# Tuning a minibinder against a Rhodococcus DUF6508 protein

The target is a DUF6508 domain-containing protein from Rhodococcus: MIGASSDDPFLSLDPSPREVLDTLAVEDWAVLESLVARIREHQGSFGEWVPPRRIDDKRMTMGYCVMGELVDEAYKFLYAHGLVLTGFDWAHWGHGRTLLSGENTSAISDLTAEETLGLITMIVRSDRFSEGALLRAFDSGTMPRLLAHLLDFADIAKNP

The starting design is a 64-residue minibinder: REFEIEFDDNFLKLIESLFKMSLEELYDLYKKFDKKLDDDDDDDDDDDDRYLRSIIYERIFFNN

This is the structural model for those sequences.
């Protein structure tokens, strides 16, 4: 039985996603709110794709992304506050893959805090395996909506 | 940033071996790369490793 556990993939995490969110101070949430607002106002792509090219019969370059400033700010914020979940086995999280493969981005507003941080983690970590995953998530609107949905949990953290 | 890949005989054999791996073996390899990237000081991400990681991702994500 390979990766077939039906256990909640967030139960073993330390800190838990809820504990991570509880560490954010009022000023941290204000930084995130400002970042989300600037992301929403942004026009066009959040970066540039540089395509692969052939050098000769046996050599080529790989394609890569040049990330814009807002992507860089989001990336740094996420890591600075533990919002990229440590120890999360994102590759075995089948529900997360199903959520990301769907065309229904309105479902993001229904996600739990755990699912929201799980998807953010999945996108950020998978970028190191699939070049452009992070830029595509920003350009598609998925990452902006996930970041905006994080703000919904600020009130829950204050009023448990 | 810009990575070069040479498809010499040794690298082609390595790629071929990846396509023969079971999903369990691929998950183990993904964990090794994921840990290496966390431990890396950012200056030595191997061009070959980056290409191999994309194959691993495609196999795991699409169950191939």
């Amino acid at each position: 039985m390979i990766g077939a556990s039906s256990d909640d993939p967030f139960l073993s995490l330390d800190p838990s996603p809820r504990e991570v969110l509880d560490t954010l101070a009022v000023e941290d949430w204000a930084v995130l709110e400002s970042l989300v607002a600037r992301i929403r106002e942004h026009q066009g792509s959040f970066g540039e794709w540089v395509p692969p090219r052939r050098i000769d019969d046996k050599r080529m370059t790989m394609g890569y992304c040049v990330m814009g400033e807002l992507v860089d700010e989001a990336y740094k914020f996420l890591y600075a506050h533990g919002l990229v979940l440590t120890g999360f086995d994102w590759a075995h999280w089948g529900h997360g893959r199903t959520l990301l493969s769907g065309e229904n981005t309105s479902a993001i507003s229904d996600l739990t805090a755990e699912e929201t941080l799980g998807l953010i983690t999945m996108i950020v970590r998978s970028d190191r395996f699939s070049e452009g995953a992070l830029l595509r998530a920003f350009d598609s609107g998925t990452m902006p909506r996930l970041l905006a949905h994080l703000l919904d949990f600020a009130d829950i953290a204050k009023n448990p | 940033r810009e990575f070069e890949i040479e498809f010499d005989d040794n690298f082609l054999k390595l790629i071929e071996s990846l396509f023969k791996m079971s999903l369990e073996e691929l998950y183990d390899l993904y964990k090794k790369f994921d840990k290496k990237l966390d431990d890396d000081d950012d200056d030595d991400d191997d061009d070959d490793d980056r290409y191999l990681r994309s194959i691993i991702y495609e196999r795991i994500f699409f169950n191939n």

The site has two parts. In one, binder residues F3, I5 and F7 pair through backbone hydrogen bonds with target M62, M60 and K58, along the edge of a strand. In the other, the binder's second and third helices lie against a mostly helical surface, where target W90, A91 and F129 offer nonpolar packing and target R125 and R128 supply positive charge.

All structures here come from a model, and their effects on binding are computed rather than measured. Each mutant is made from the baseline, the best design so far. Substitutions are always in the binder, and target residues are labelled as such.

## 1. E6D

The binder receives E6D, and the predicted outcome for binding is essentially no change. Aspartate keeps the negative charge at this strand position and, though shorter, still rests against target R59. Binder F7 picks up contact with target K58, but the baseline stays as it is.

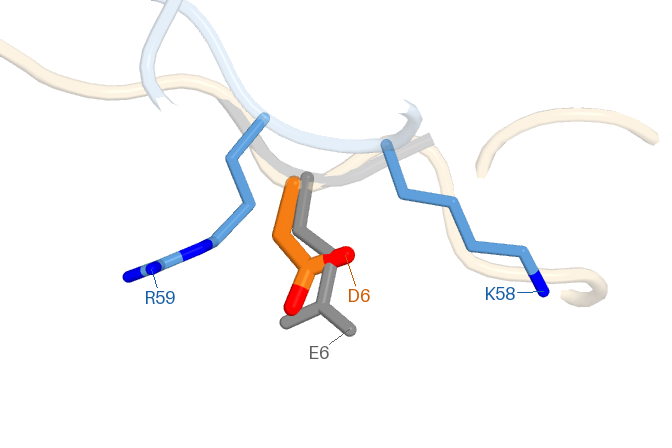
E6D is shown beside target K58 and R59, with the old side chain gray, the new one orange and target residues blue. These views use one predicted model apiece and draw its polar contacts as dashes; only those that persist from model to model count as bonds in the text.

## 2. D28E

In terms of predicted binding, D28E is neither a gain nor a loss. Neither acid makes lasting contact with the target from this spot on the second helix. Binder Y27 loses its hydrogen bond to the backbone of target A91 at no evident cost. D28 stays.

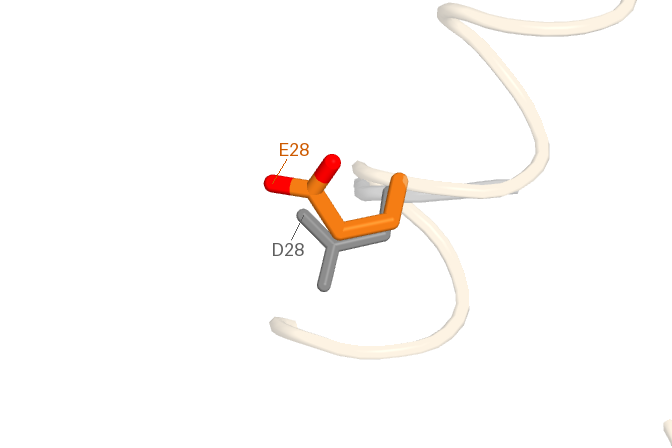
D28E is shown with no target residue near enough to draw.

## 3. E4D, R50I and Y51R

With E4D, R50I and Y51R, the binder is predicted to bind far more weakly than the baseline. Beforehand, strand residue E4 touches target I55 and forms a salt bridge with target R59. On the third helix, R50 pairs with target E131 and joins Y51 against target M62.

The mutant cannot be placed reliably, so its contacts are unknown. Disturbing both charge pairing and packing may be too much, but no single substitution can be blamed. All are discarded.

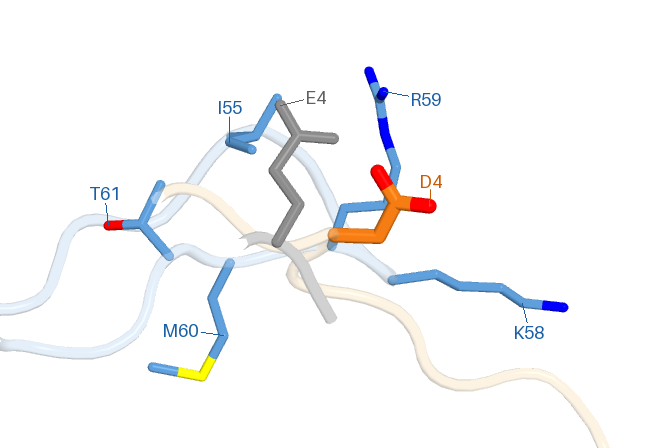
E4D is laid onto the earlier design's pose, near target I55, R59 and T61.

## 4. I5F, E24A and Y27K

Relative to the baseline, I5F, E24A and Y27K seem to strongly disfavor complex formation in the model. Binder I5 normally pairs with target M60 and leans on target M62. On the second helix, Y27 lies against target A91 and H92, while E24 has no regular partner.

No dependable bound arrangement emerges. Crowding at the strand and loss of the tyrosine ring are both plausible causes, and the baseline stands.

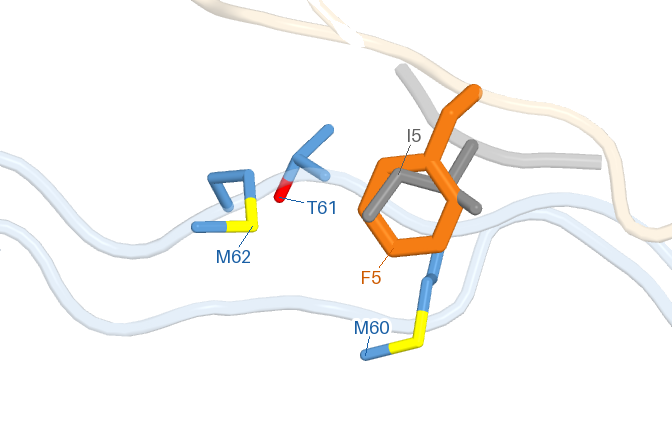
I5F appears with target M60, T61 and M62.

## 5. E4I

As a result of E4I, predicted affinity is neither gained nor lost. Isoleucine gives up the salt bridge to target R59 but lies against both that arginine and target I55, so nonpolar contact may compensate. Binder E2 also leaves target Y64, and Y27 loses its hydrogen bond to target A91. E4 is retained.

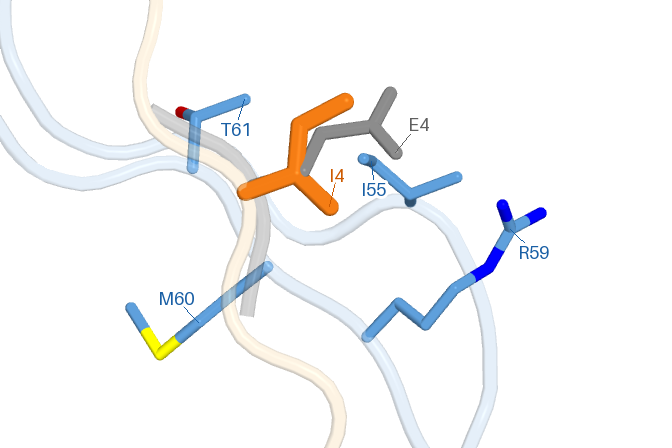
E4I is drawn among target I55, R59, M60 and T61.

## 6. F3K, I5V and I56V

The binder takes on F3K, I5V and I56V, and computed binding is about unchanged. Lysine keeps the backbone hydrogen bond to target M62 but loses the ring's packing there. V5 preserves isoleucine's contacts, and position 56, on the third helix, stays off the interface.

Binder F61 gains contact with target M122 as E2 loses target Y64. Intact backbone pairing may explain the tolerance. Nothing is carried forward.

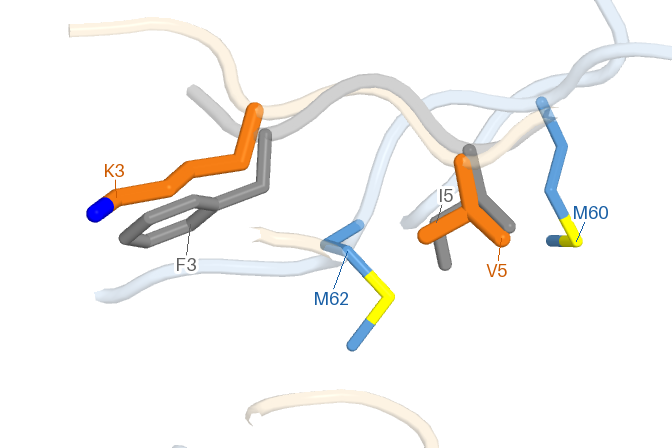
I5V and F3K are shown alongside target M60 and M62.

## 7. D34Y, D38Q and F61W

For predicted binding, the combination of D34Y, D38Q and F61W is a step backward. Both aspartates, on the second helix, form salt bridges with target R125 and R128. Their replacements still touch target R125, and Y34 reaches target W90 and the backbone of target F88. W61 adds packing against target W90 and M122.

Binder D45 steps in to pair with target R128, but binder R53 now brings a like charge close to it. The extra packing probably fails to repay the lost charge pairing, and the mutant is dropped.

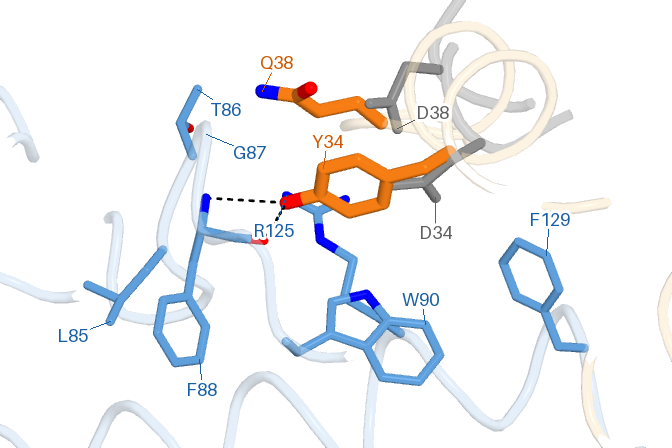
D34Y and D38Q appear with target residues including F88, W90, R125 and F129.

## 8. K31Y

The K31Y mutant is expected to bind about as strongly as the baseline. On the second helix, lysine only grazes target D89, whereas tyrosine packs and hydrogen bonds with target D89 and H92. The contacts do not explain why this brings no benefit. K31 remains.

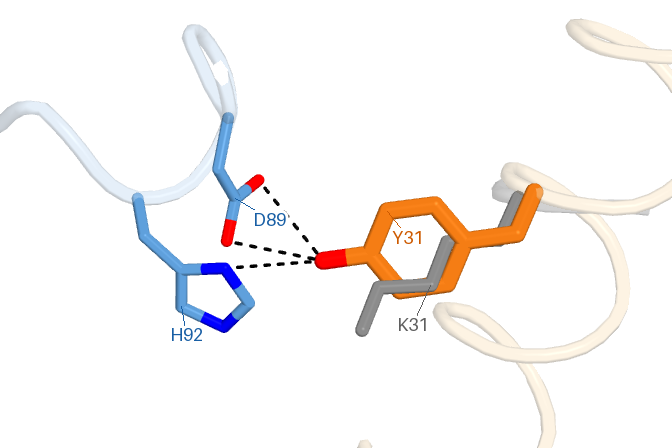
K31Y is shown next to target D89 and H92.

## 9. E2A, E4K and R50Y

Compared with the baseline, E2A, E4K and R50Y appear to disfavor the modelled complex. They remove salt bridges to target R53, R59 and E131, respectively. Packing largely survives, and Y50 adds a hydrogen bond to the backbone of target G63. Poorer charge matching is a likely cause, especially with lysine facing a basic stretch of the target. The set is not kept.

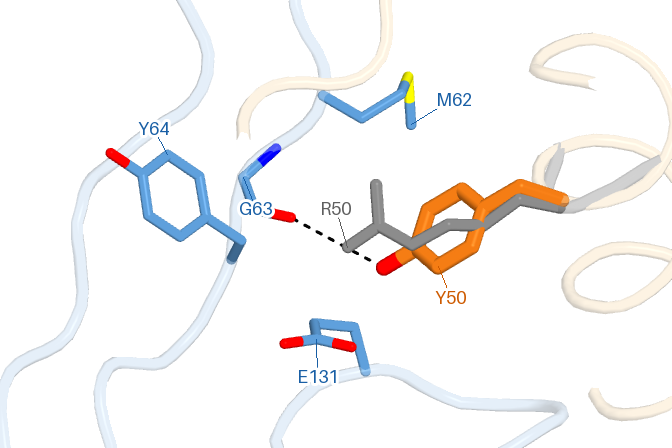
R50Y is drawn with target M62, G63, Y64 and E131.

## 10. D42Y

As a result of D42Y, the binder gains predicted affinity. The aspartate sits in an acidic loop with no consistent target partner, while tyrosine lies against target R128. Aromatic rings pack well against arginine's flat, charged end, which may account for the gain.

Binder Y30 also acquires hydrogen bonds to the backbone of target W90 and A91, while D38 loses its salt bridge to target R128. This mutant becomes the baseline.

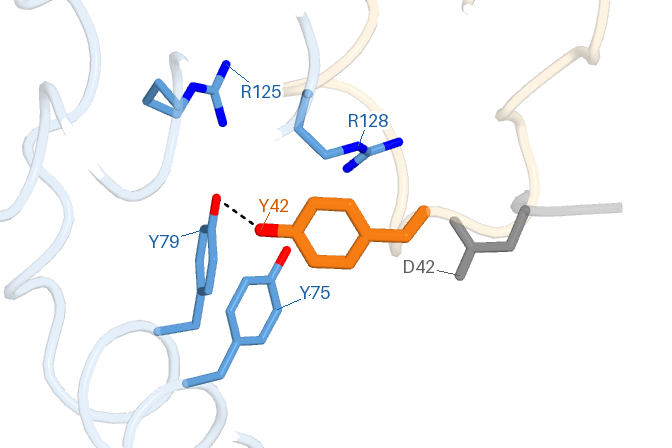
D42Y appears with target Y75, Y79, R125 and R128.

## 11. R1Q, E4K and F7Y

The substitutions R1Q, E4K and F7Y are made, and the predicted outcome is a large decline. In the baseline, R1 brushes target Y64, E4 touches target I55, and F7 engages target K58 and M60. None of these positions holds a stable contact afterward, and E2 leaves target Y64.

The binder's N-terminal segment seems to loosen, perhaps through repulsion at K4 or the added hydroxyl at Y7. The baseline is unchanged.

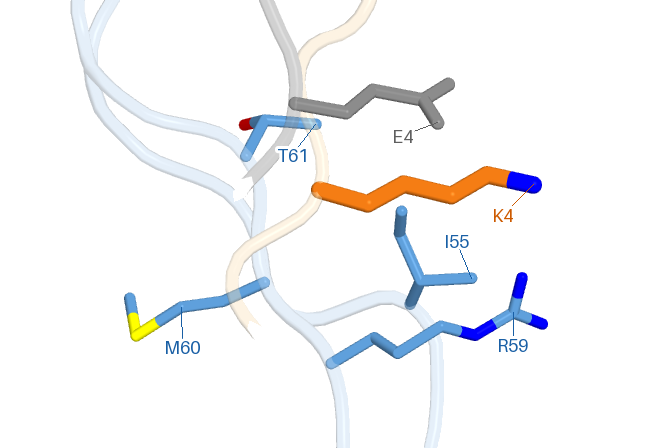
E4K is shown near target I55, R59, M60 and T61.

## 12. E4Q, I5M and E6Q

In terms of computed binding, E4Q, I5M and E6Q together are a large step backward. The strand keeps its contacts, and M5 adds packing against target M60, although F3 slips off target M62. These shifts hardly explain so large a drop. Removing negative charge near target R59 may contribute. The mutant is set aside.

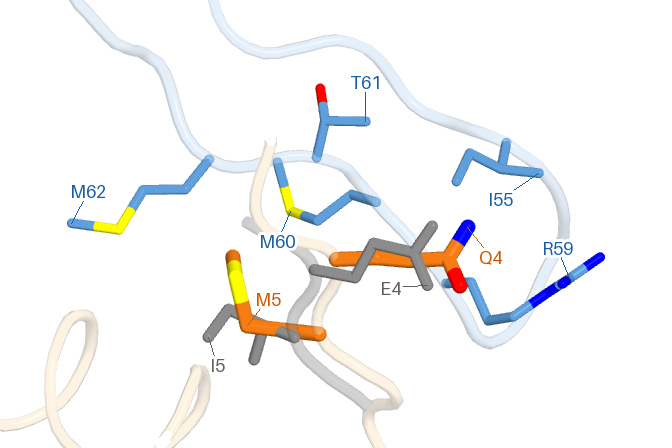
I5M and E4Q are drawn with target I55 and R59 through M62.

## 13. Y30L, R50Q and F62E

Carrying Y30L, R50Q and F62E, the binder is predicted to bind more strongly than the baseline. Leucine sheds tyrosine's hydrogen bonds but still nestles against target W90, A91 and F129, suggesting that nonpolar packing is enough here. Q50 replaces the salt bridge to target E131 with a hydrogen bond. On the third helix, E62 just reaches target S130, where F62 had no lasting contact.

Binder D38 regains its salt bridge to target R128, while D34 loses a backbone hydrogen bond to target R125. The credit cannot be divided, and all three substitutions enter the baseline.

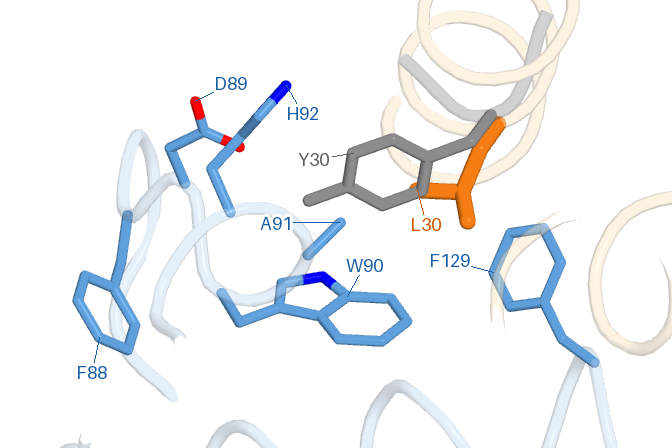
Y30L is shown among target residues including D89, W90, A91 and F129.

## 14. E6D

Relative to the current baseline, E6D seems to disfavor complex formation in the model. Either acid rests against target R59, so the contacts offer no explanation. The same substitution is neutral in mutant 1, a reminder that its effect can depend on the rest of the binder. E6 stays.

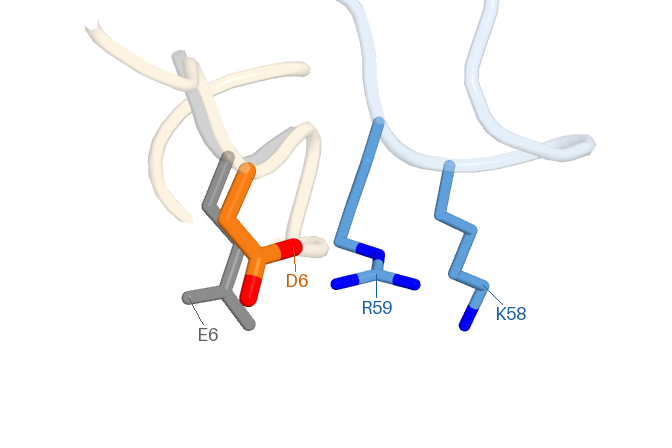
E6D appears beside target K58 and R59.

## 15. E4I

With E4I, the current baseline neither gains nor loses predicted affinity. Glutamate here touches target I55, while isoleucine touches target R59 as well, and binder F7 adds contact with target K58. As in mutant 5, nonpolar packing seems an adequate alternative to the acid. The substitution is not adopted.

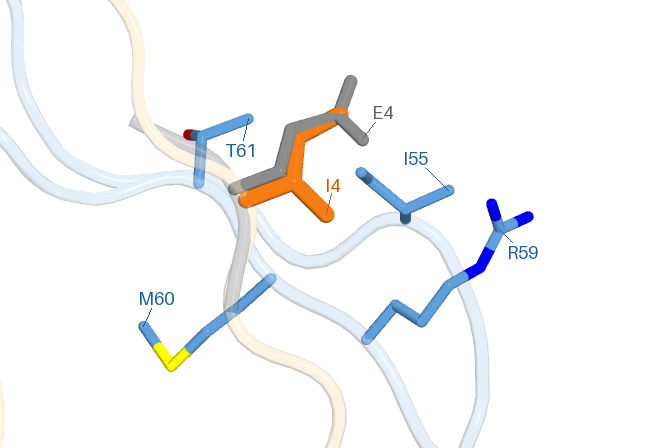
E4I is shown with target I55, R59, M60 and T61.

## 16. E4I, I5V and S54M

The binder receives E4I, I5V and S54M, with no appreciable change in predicted binding. I4 again spans target I55 and R59, and V5 maintains the strand pairing. On the third helix, serine only skims target F129, and methionine adds merely a glancing contact with target M62. Binder F7 and Y57 gain target K58 and W90, respectively, but the baseline holds.

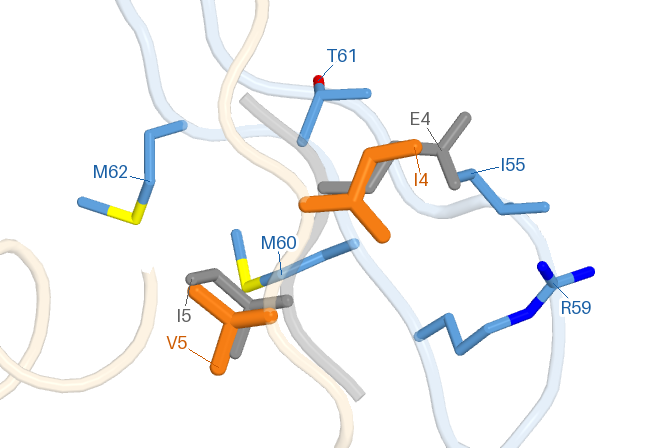
I5V and E4I are drawn near target I55, R59, M60 and M62.

## 17. E4R, L30I and E62Y

In modelled binding, E4R, L30I and E62Y amount to a step backward. I30 keeps leucine's partners, and Y62 loses a faint contact with target S130. R4 still touches target I55 but puts positive charge close to target R53 and R59.

That repulsion is a plausible cause, though it is not tested alone. Gains elsewhere, including a backbone hydrogen bond between binder S54 and target F129, do not rescue the mutant, which is discarded.

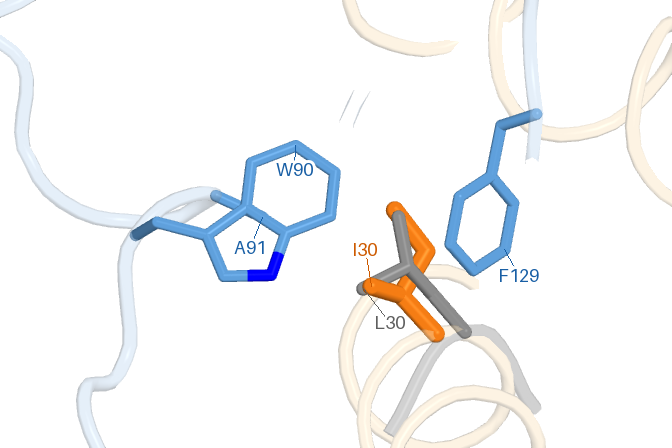
L30I appears with target W90, A91 and F129.

## 18. F3Y, I5V and I56V

The mutant with F3Y, I5V and I56V is expected to bind more strongly than the baseline. Y3 and V5 preserve the backbone pairing and the packing against target M62, and V56 remains off the interface. Binder Y57 gains contact with target W90, but it also does so in mutant 16 without benefit.

Mutant 6, with lysine at position 3 and the same valines, is neutral. That hints at a role for the ring, although the baselines differ. All three substitutions are kept.

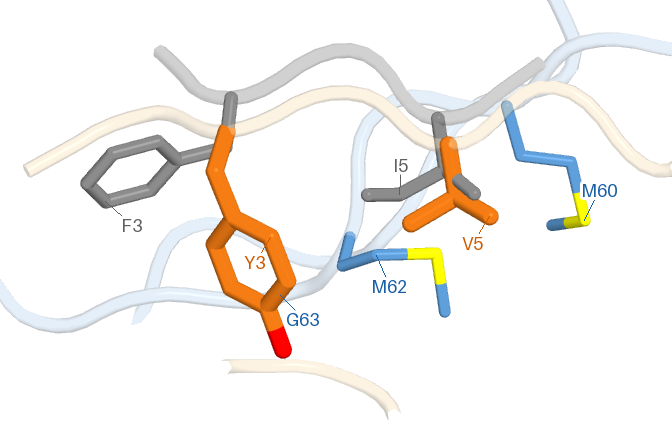
I5V and F3Y are shown with target M60, M62 and G63.

## What this target wants

Mutant 18 is the best design overall: REYEVEFDDNFLKLIESLFKMSLEELYDLLKKFDKKLDDDDYDDDDDDDQYLRSIVYERIFENN

It carries F3Y, I5V, Y30L, D42Y, R50Q, I56V and F62E. Its interface is modelled with confidence, and it is predicted to bind far better than the starting design.

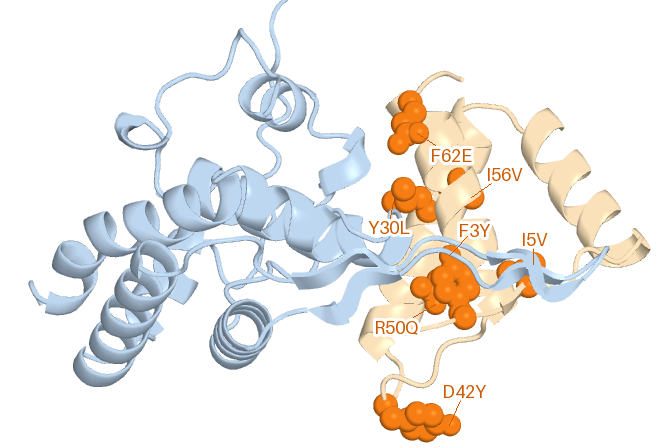
The final complex shows the target in pale blue and the binder in pale orange, with side chains that differ from the start as orange spheres.

Along the strand, the predictions favor backbone pairing from binder positions 3, 5 and 7, with side chains that cover target M60 and M62. The best design uses tyrosine, valine and phenylalanine. Glutamates at positions 4 and 6 suit the basic surroundings of target R59, and isoleucine is tolerated at 4. Every mutant with lysine or arginine at 4 fares worse, though each carries other substitutions too.

On the helical surface, the predictions favor nonpolar and aromatic side chains around target W90, A91 and F129, supplied by binder Y27, L30, F33, Y57 and F61. Binder Y51 helps cover target M62, and the acids D34 and D38 complement the target's R125 and R128 patch. Tyrosine at 42 is the only substitution predicted to help by itself, although its contact with target R128 is not a steady feature of the final interface.

The predictions argue against bringing positive charge to the strand, neutralizing both of its glutamates, or trading the acids at 34 and 38 for packing, with the caveat that these lessons come from combined substitutions. Extra contacts alone often bring no predicted gain. The favored designs keep the strand paired, the nonpolar patches covered and acids facing the target's arginines.